Editing a nanobody against a bacterial HIT domain-containing protein

The target was a bacterial HIT domain-containing protein: MSEWFYEDEECWIAECESCSVPMVVWRQHDPDPPEEVRMRLHQLLAEVVEKHFTFEMRIDDNMRTIPTHYHAHARPKSGFYGHGTRRPTA

The binder, a nanobody (VHH), started from this sequence: EVQLVESGGGVVQPGGSLRLSCAASGFTADYYVMYWYRQAAGIERELIASIDNGGGIRYVDSVKGRFTISRDNSENTMYLQMNSLRAEDTGLYYCAKREMRRISGTGEIDVRFYWGQGTLVTVSS

Backbone model:
Amino acid sequence: MSEWFYEDEECWIAECESCSVPMVVWRQHDPDPPEEVRMRLHQLLAEVVEKHFTFEMRIDDNMRTIPTHYHAHARPKSGFYGHGTRRPTA
Amino acid sequence: EVQLVESGGGVVQPGGSLRLSCAASGFTADYYVMYWYRQAAGIERELIASIDNGGGIRYVDSVKGRFTISRDNSENTMYLQMNSLRAEDTGLYYCAKREMRRISGTGEIDVRFYWGQGTLVTVSS
Repeated sequence: MSEWFYEDEECWIAECESCSVPMVVWRQHDPDPPEEVRMRLHQLLAEVVEKHFTFEMRIDDNMRTIPTHYHAHARPKSGFYGHGTRRPTA
Repeated sequence: EVQLVESGGGVVQPGGSLRLSCAASGFTADYYVMYWYRQAAGIERELIASIDNGGGIRYVDSVKGRFTISRDNSENTMYLQMNSLRAEDTGLYYCAKREMRRISGTGEIDVRFYWGQGTLVTVSS
């Protein structure tokens, strides 16, 4: 699902179109944020995952394919079809 | 590894005050955030306040101005001072901690989330 979960002036968080896991993208045209910014981006990503999904996560910020903007993916830790189920709506 | 123990819940009248405590023990990661959540009967738990390891604090609008989060880092204890309590503040209050640690060599970040058992707050007229 290619939906947006969060956005502000620094970043946005949505499902990755190709791999379907949530990802955070920094809006600056720079692949290397200061450590404080990087950790805040990871914090926001984890909050989105914990709000909308049930899987335990690991964060993968290996950017070999798109080096112009920092981005990170939240991937399931489990070896099963490791994708979390979306949390039920009320 | 990480243990969280809440205390300080109880029954108060509307307009009253309570102070919740969360004692955290166990290993601390390079970066972490501590949280207060609450859960009223029949609904999903909601985040109400957070404090990070650098002292950054956030509140949701419904508690801003009435609740104050703080932490004594030397004792690993987090507090929530709740003033001007209302009936809608009734619920089970959880402390929580998210820890993040970079794993060398892979670029991956290990994320772990810990919950306390909760302490009950009842605001009753």

The target site had a helical side, running from Arg38 to Glu50, and a strand from Met57 to Asp60, with loop residues Asp61, Asn62 and Lys77 nearby. The nanobody's CDR1 and CDR2 loops faced the helical side, while CDR3 reached both helix and strand. Residues are numbered sequentially along each chain, without an antibody numbering scheme.

All structures and outcomes described here were predicted by a model, and none was measured. Each variant was made from, and compared with, the working design, meaning the best design up to that point.

1. The first variant changed CDR1 Tyr31 to Phe, at a position that rested against target Met39. The edit was predicted to diminish binding and was dropped. No reliable pose emerged, but since the two residues differ only by a hydroxyl, that polar group probably mattered.

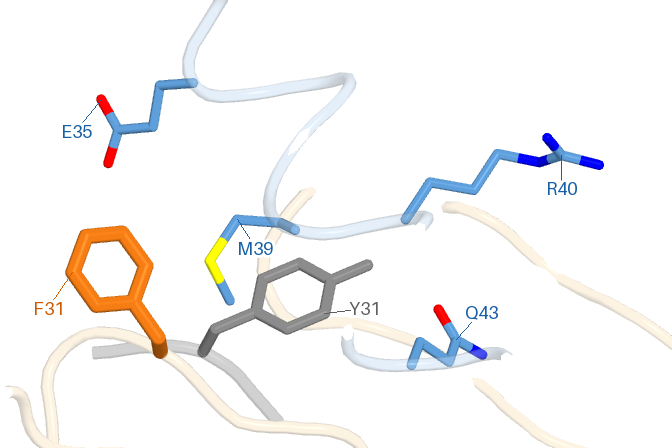
Binder Tyr31 to Phe, with the old side chain gray, the new one orange, and target Glu35, Met39, Arg40 and Gln43 blue. Dashes in these pictures mark polar contacts in a single prediction; the text goes by what most predictions agree on, which may be fewer bonds.

2. In CDR3, Arg98 to Lys replaced a side chain lying against target Gln43 and Ala46. Predicted binding diminished sharply, and the complex could not be modelled with confidence. Lysine kept the positive charge, so arginine's reach or shape may have counted for more than its charge.

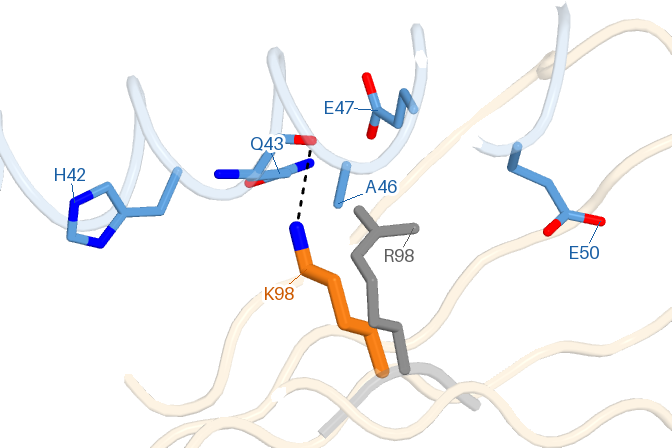
Binder Arg98 to Lys, beside target Gln43, Ala46, Glu47 and Glu50.

3. The edit Glu108 to Ser shortened a CDR3 residue that lay along target Arg58 and formed a salt bridge with it. This was predicted to diminish binding, so glutamate stayed. With no dependable pose, the cause was uncertain, although serine plausibly offered too little surface to the long arginine side chain.

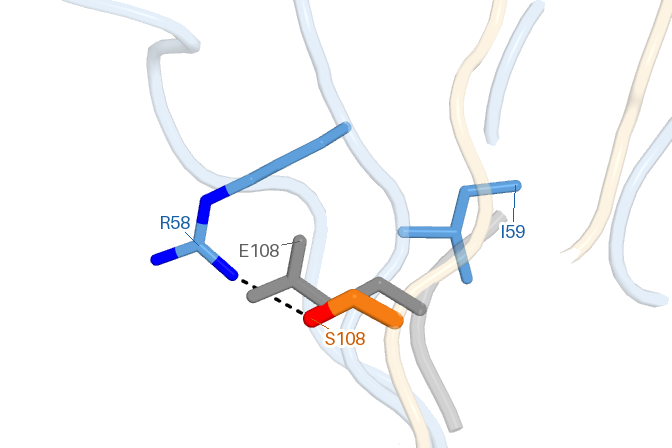
Binder Glu108 to Ser, with target Arg58 and Ile59.

4. Binder Val111 sat against target Met57 and Ile59, and a backbone hydrogen bond linked it to target Lys77. Changing Val111 to Ile greatly diminished predicted binding. The variant had no trustworthy placement, but one possible reading was that the space beside the strand could not accept an extra carbon.

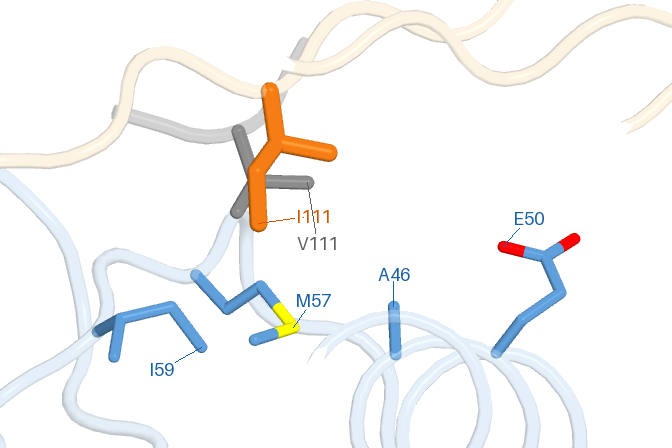
Binder Val111 to Ile, among target Ala46, Glu50, Met57 and Ile59.

5. Next in CDR3, Arg112 to Ala removed a positive charge close to the similarly charged target Lys77. The edit was predicted to diminish binding severely, and no convincing pose remained. The contacts did not explain this, since relieving repulsion would ordinarily help.

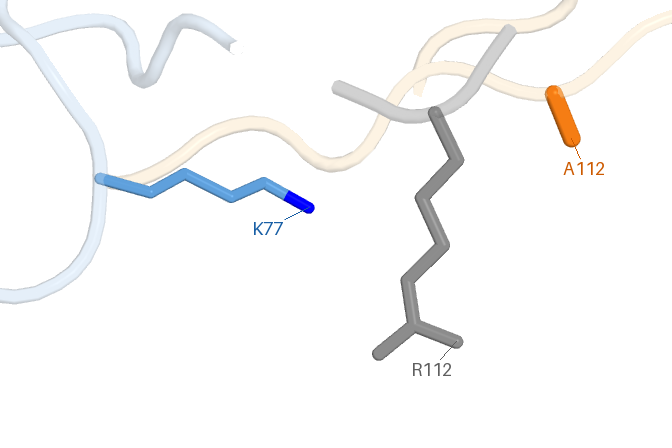
Binder Arg112 to Ala, near target Lys77.

6. In CDR1, Val33 to Ala trimmed a side chain that touched target Gln43. Modelled binding was much diminished, leaving the new contacts uncertain. Valine's two methyl groups probably filled space against the helix that alanine left empty.

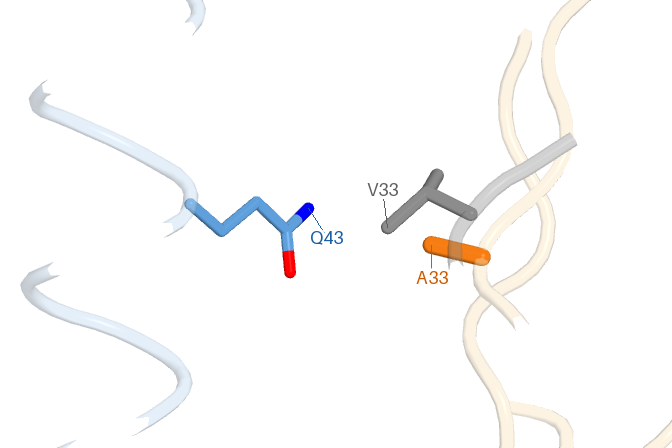
Binder Val33 to Ala, laid onto the earlier design's pose beside target Gln43.

7. The CDR3 edit Asp110 to Tyr put a neutral aromatic ring in place of a carboxylate that paired with target Lys77. It was predicted to diminish binding markedly. No firm pose was available to separate the likely causes, the missing salt bridge and the added bulk. The starting sequence remained the working design.

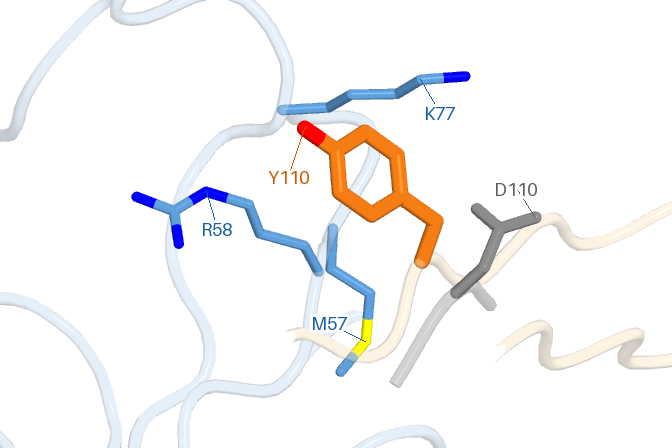
Binder Asp110 to Tyr, with target Met57, Arg58 and Lys77.

8. Changing Gly107 to Ser added a small polar side chain where CDR3 had only grazed target Asp61. This was predicted to boost binding, and the variant became the working design. Ser107 hydrogen-bonded to target Asp60, made a backbone-to-backbone hydrogen bond with Asp61 and rested against Asn62. Its hydroxyl, together with a backbone less flexible than glycine's, probably secured the loop at the end of the target strand.

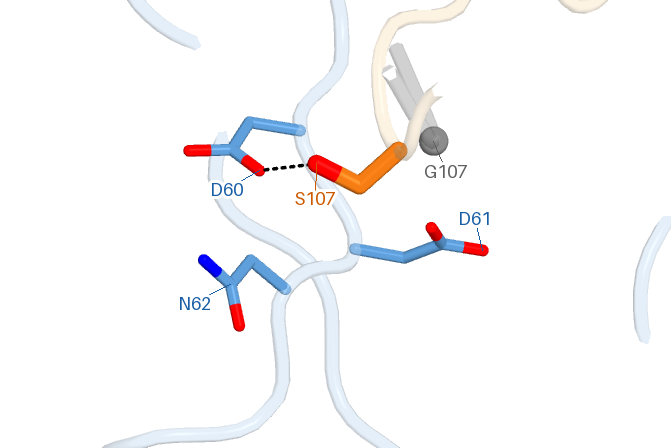
Binder Gly107 to Ser, alongside target Asp60, Asp61 and Asn62.

9. In CDR2, Asp52 to Ser altered a residue in only faint contact with target Gln43. Predicted binding diminished steeply, and the edit was discarded. The variant gave no reliable pose, and so light a contact did not account for the loss. Aspartate may have helped to organize the nanobody's own loops.

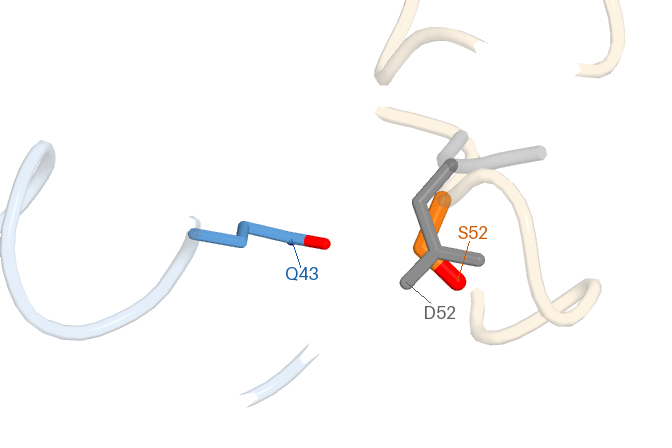
Binder Asp52 to Ser, superimposed on the earlier design's pose near target Gln43.

10. The edit Ser107 to Thr added a methyl group to the binder residue that engaged target Asp60, Asp61 and Asn62. It was predicted to diminish binding, so serine was retained. Threonine made the same contacts, which left the difference unexplained, though its branched side chain may have suited the loop's shape less well.

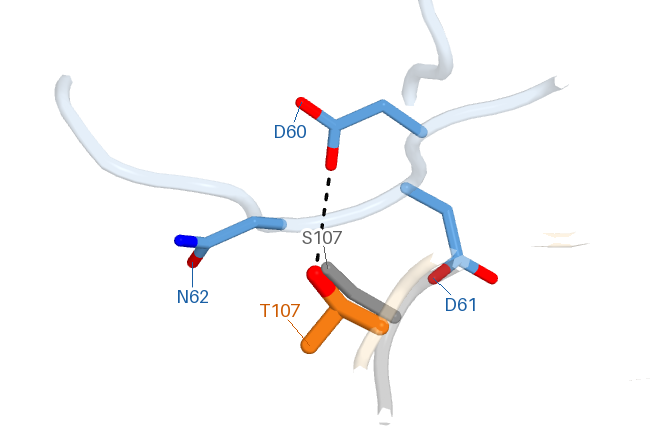
Binder Ser107 to Thr, with target Asp60, Asp61 and Asn62.

11. Binder Ile109 lay against target His42 and Ile59 and shared a backbone-to-backbone hydrogen bond with the latter. Shortening Ile109 to Val strongly diminished computed binding. The complex could no longer be placed with confidence. Isoleucine's additional carbon was perhaps needed to fill the space between helix and strand.

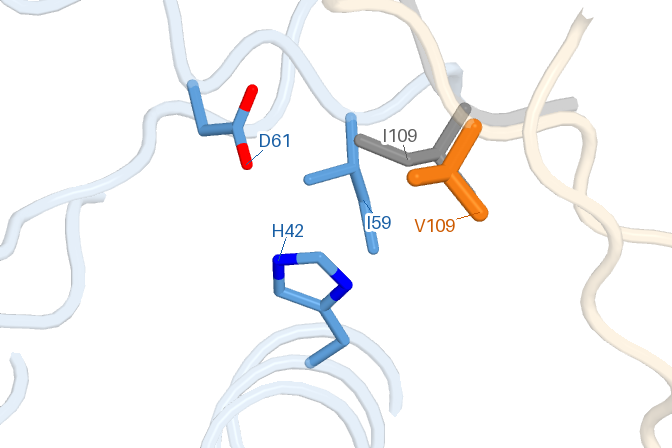
Binder Ile109 to Val, beside target His42, Ile59 and Asp61.

12. Back in CDR1, Tyr31 to Met exchanged the ring touching target Met39 for a flexible chain. Binding was predicted to diminish greatly, and the pose was unresolved. Taken with the phenylalanine variant, this suggested that both the ring and its hydroxyl were useful, and that hydrophobic character alone was insufficient.

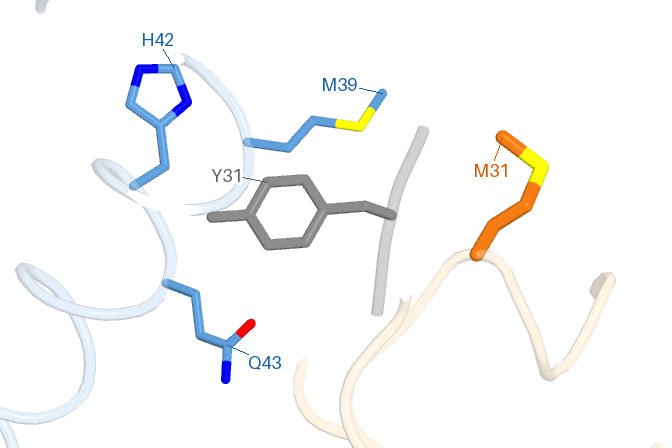
Binder Tyr31 to Met, laid onto the earlier design's pose with target Met39, His42 and Gln43.

13. The edit Met100 to Phe introduced an aromatic ring where CDR3 met target His42. It boosted predicted binding and was carried forward. Phe100 contacted target His42, Ala46 and Ile59, while binder Tyr31 gained a hydrogen bond to target His42. The broad, rigid ring probably covered the surface between helix and strand better than methionine had.

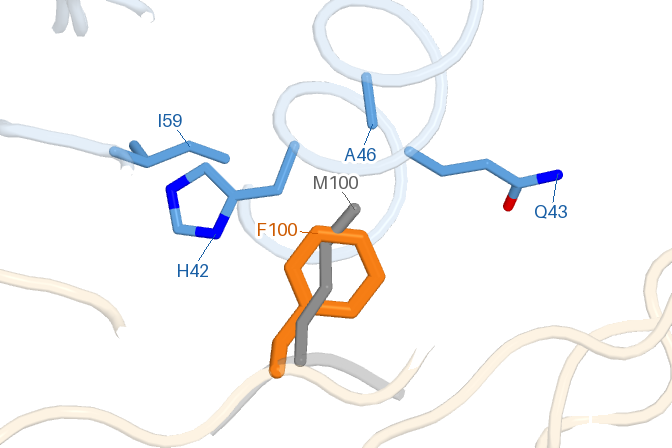
Binder Met100 to Phe, among target His42, Gln43, Ala46 and Ile59.

14. In CDR1, Tyr35 to Ile replaced a residue that both leaned on target Glu47 and hydrogen-bonded to it. The edit was predicted to boost binding and joined the working design. Ile35 merely brushed target Gln43, but binder Arg98 gained a hydrogen bond to that residue. Meanwhile, binder Phe100 lost contact with target Ala46, and binder Ile109 with target His42. The smaller side chain may have let its neighbours settle differently, although these mixed changes did not clearly explain the gain.

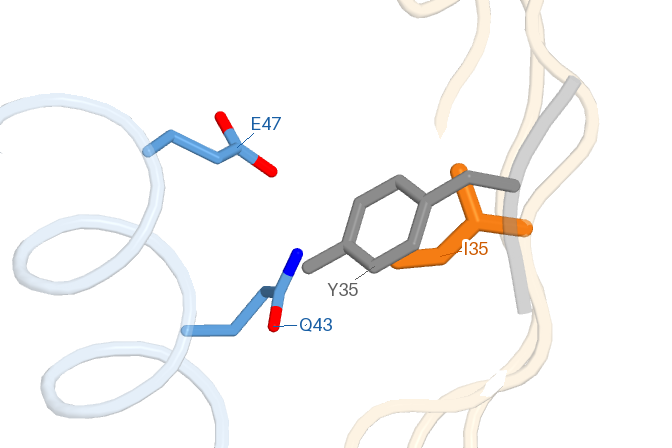
Binder Tyr35 to Ile, near target Gln43 and Glu47.

15. By now, binder Arg98 hydrogen-bonded to target Gln43, touched Ala46 and formed a salt bridge with Glu50. Changing Arg98 to Met left predicted binding about the same, and arginine stayed. Met98 lay against target Ala46 and Glu47. Binder Ser50 gained a hydrogen bond to target Gln43, and binder Phe100 and Phe113 reached target Ala46. Hydrogen bonds from binder Tyr31 and Tyr37 to target His42 and Glu50, respectively, disappeared. New packing apparently offset the lost polar contacts, a trade that charged lysine may have been unable to make in the starting design.

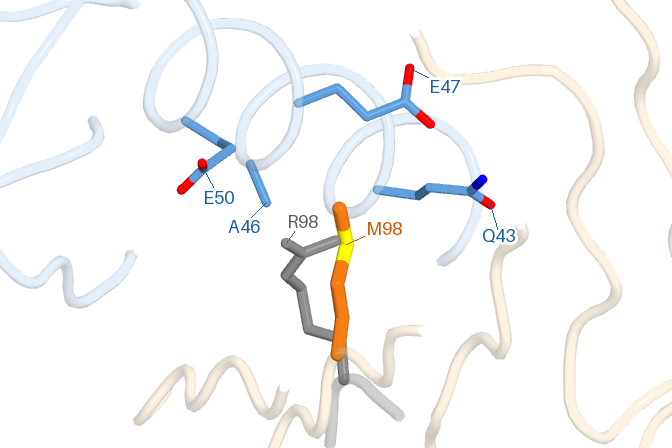
Binder Arg98 to Met, with target Gln43, Ala46, Glu47 and Glu50.

16. The edit Ile109 to Arg placed a long, charged side chain where CDR3 held target Ile59 through packing and a backbone hydrogen bond. Predicted binding was heavily diminished. Arg109 kept the backbone bond but lost the packing. Binder Ser107 lost its hydrogen bonds to target Asp60 and Asp61, and binder Arg102 its salt bridge to Asp61. New contacts with target Met57, Asp60 and Asn62 did not compensate. As with valine, a poorer hydrophobic fit seemed the likely cause.

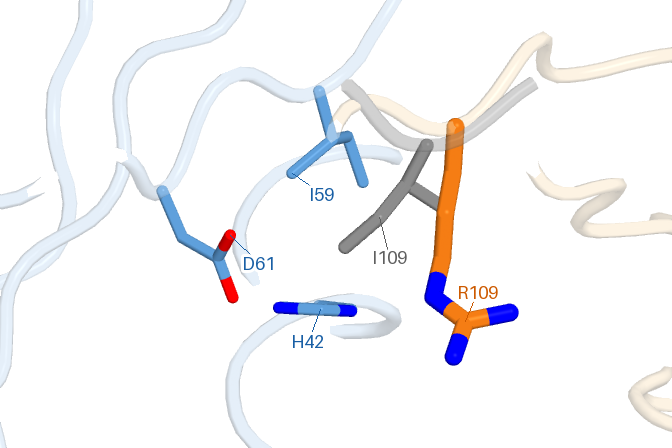
Binder Ile109 to Arg, beside target His42, Ile59 and Asp61.

17. Changing Val33 to Leu enlarged the CDR1 side chain resting on target Gln43. This was predicted to diminish binding. Leu33 still touched Gln43, but binder Arg98 lost its hydrogen bond to that residue. Since alanine had also fared worse, the position appeared to favor valine's intermediate size.

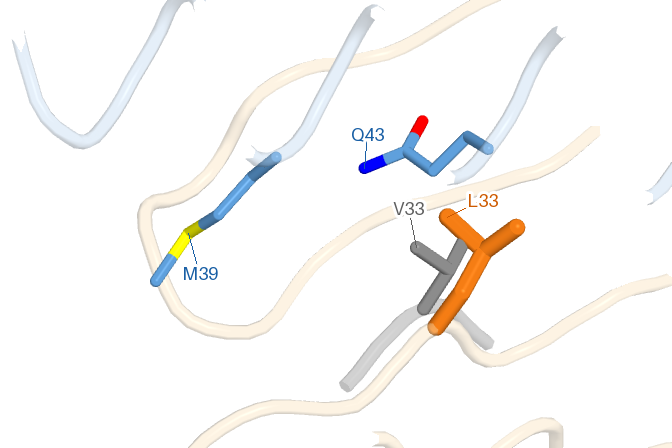
Binder Val33 to Leu, near target Met39 and Gln43.

18. In CDR3, Arg102 to Leu removed a charge that paired with target Asp61 but also sat near the positive target Arg38. Modelled binding diminished, and arginine was kept. Leu102 found no lasting contact with the target, and binder Ser107 lost its hydrogen bond to target Asp60. The salt bridge had probably been worth more than the repulsion cost.

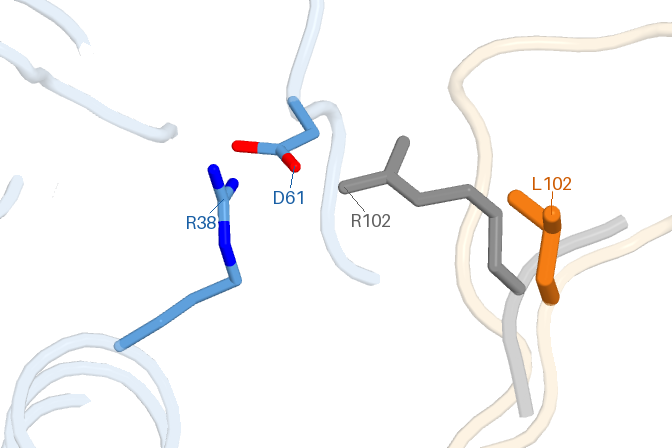
Binder Arg102 to Leu, with target Arg38 and Asp61.

19. Binder Glu108 still lay along target Arg58, though without its original salt bridge. The edit Glu108 to Met was predicted to leave binding essentially unchanged and was not adopted. Met108 touched target Arg58 and Asp60. Set beside the serine variant, this suggested that side-chain length mattered more here than charge.

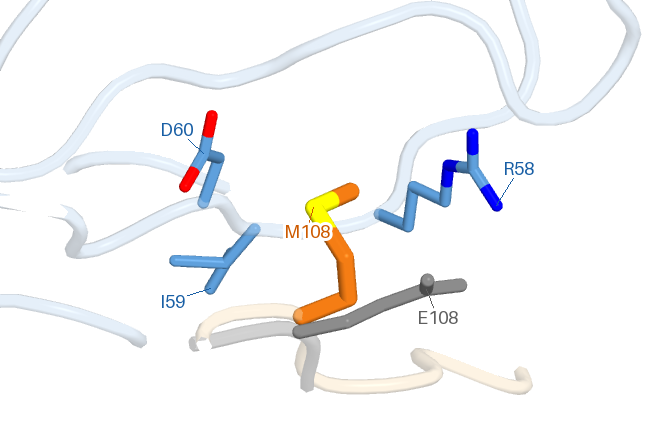
Binder Glu108 to Met, alongside target Arg58, Ile59 and Asp60.

The best design overall was variant 14, which combined Gly107 to Ser, Met100 to Phe and Tyr35 to Ile. Together these edits were predicted to boost binding greatly over the start, and the interface was modelled with confidence.

Its sequence was: EVQLVESGGGVVQPGGSLRLSCAASGFTADYYVMIWYRQAAGIERELIASIDNGGGIRYVDSVKGRFTISRDNSENTMYLQMNSLRAEDTGLYYCAKREFRRISGTSEIDVRFYWGQGTLVTVSS

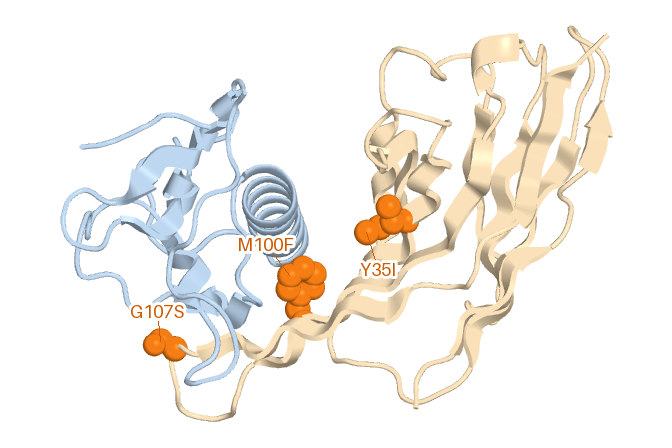
The whole final complex, with the target pale blue, the binder pale orange and the side chains that differ from the start as orange spheres.

For this target, the predictions favored a CDR3 fitted closely along the exposed strand. Binder Ile109 and Val111 supplied hydrophobic side chains of the preferred size around target Ile59, and the aromatic Phe100 bridged from there to target His42. The small, polar Ser107 held target Asp60 to Asn62. Binder Arg102 and Asp110 provided opposite charges for target Asp61 and Lys77, while position 108 accepted a long side chain, acidic or neutral.

Against the helix, the predictions favored binder Tyr31 beside target Met39 and His42, a compact Val33 on target Gln43, and isoleucine over tyrosine at binder position 35. Position 98 could use either arginine's polar contacts or methionine's packing. Binder Tyr37, Leu47 and Arg58 also met target Glu50 or Glu47, but were never varied.

The edits to avoid, by these predictions, were even small changes of size at binder positions 33, 107, 109 and 111, a charge at 109, lysine at 98, serine at 108, and loss of the Tyr31 hydroxyl or the salt bridges at 102 and 110. Binder Asp52 and Arg112 were also best retained, although their contacts gave little sign of their value.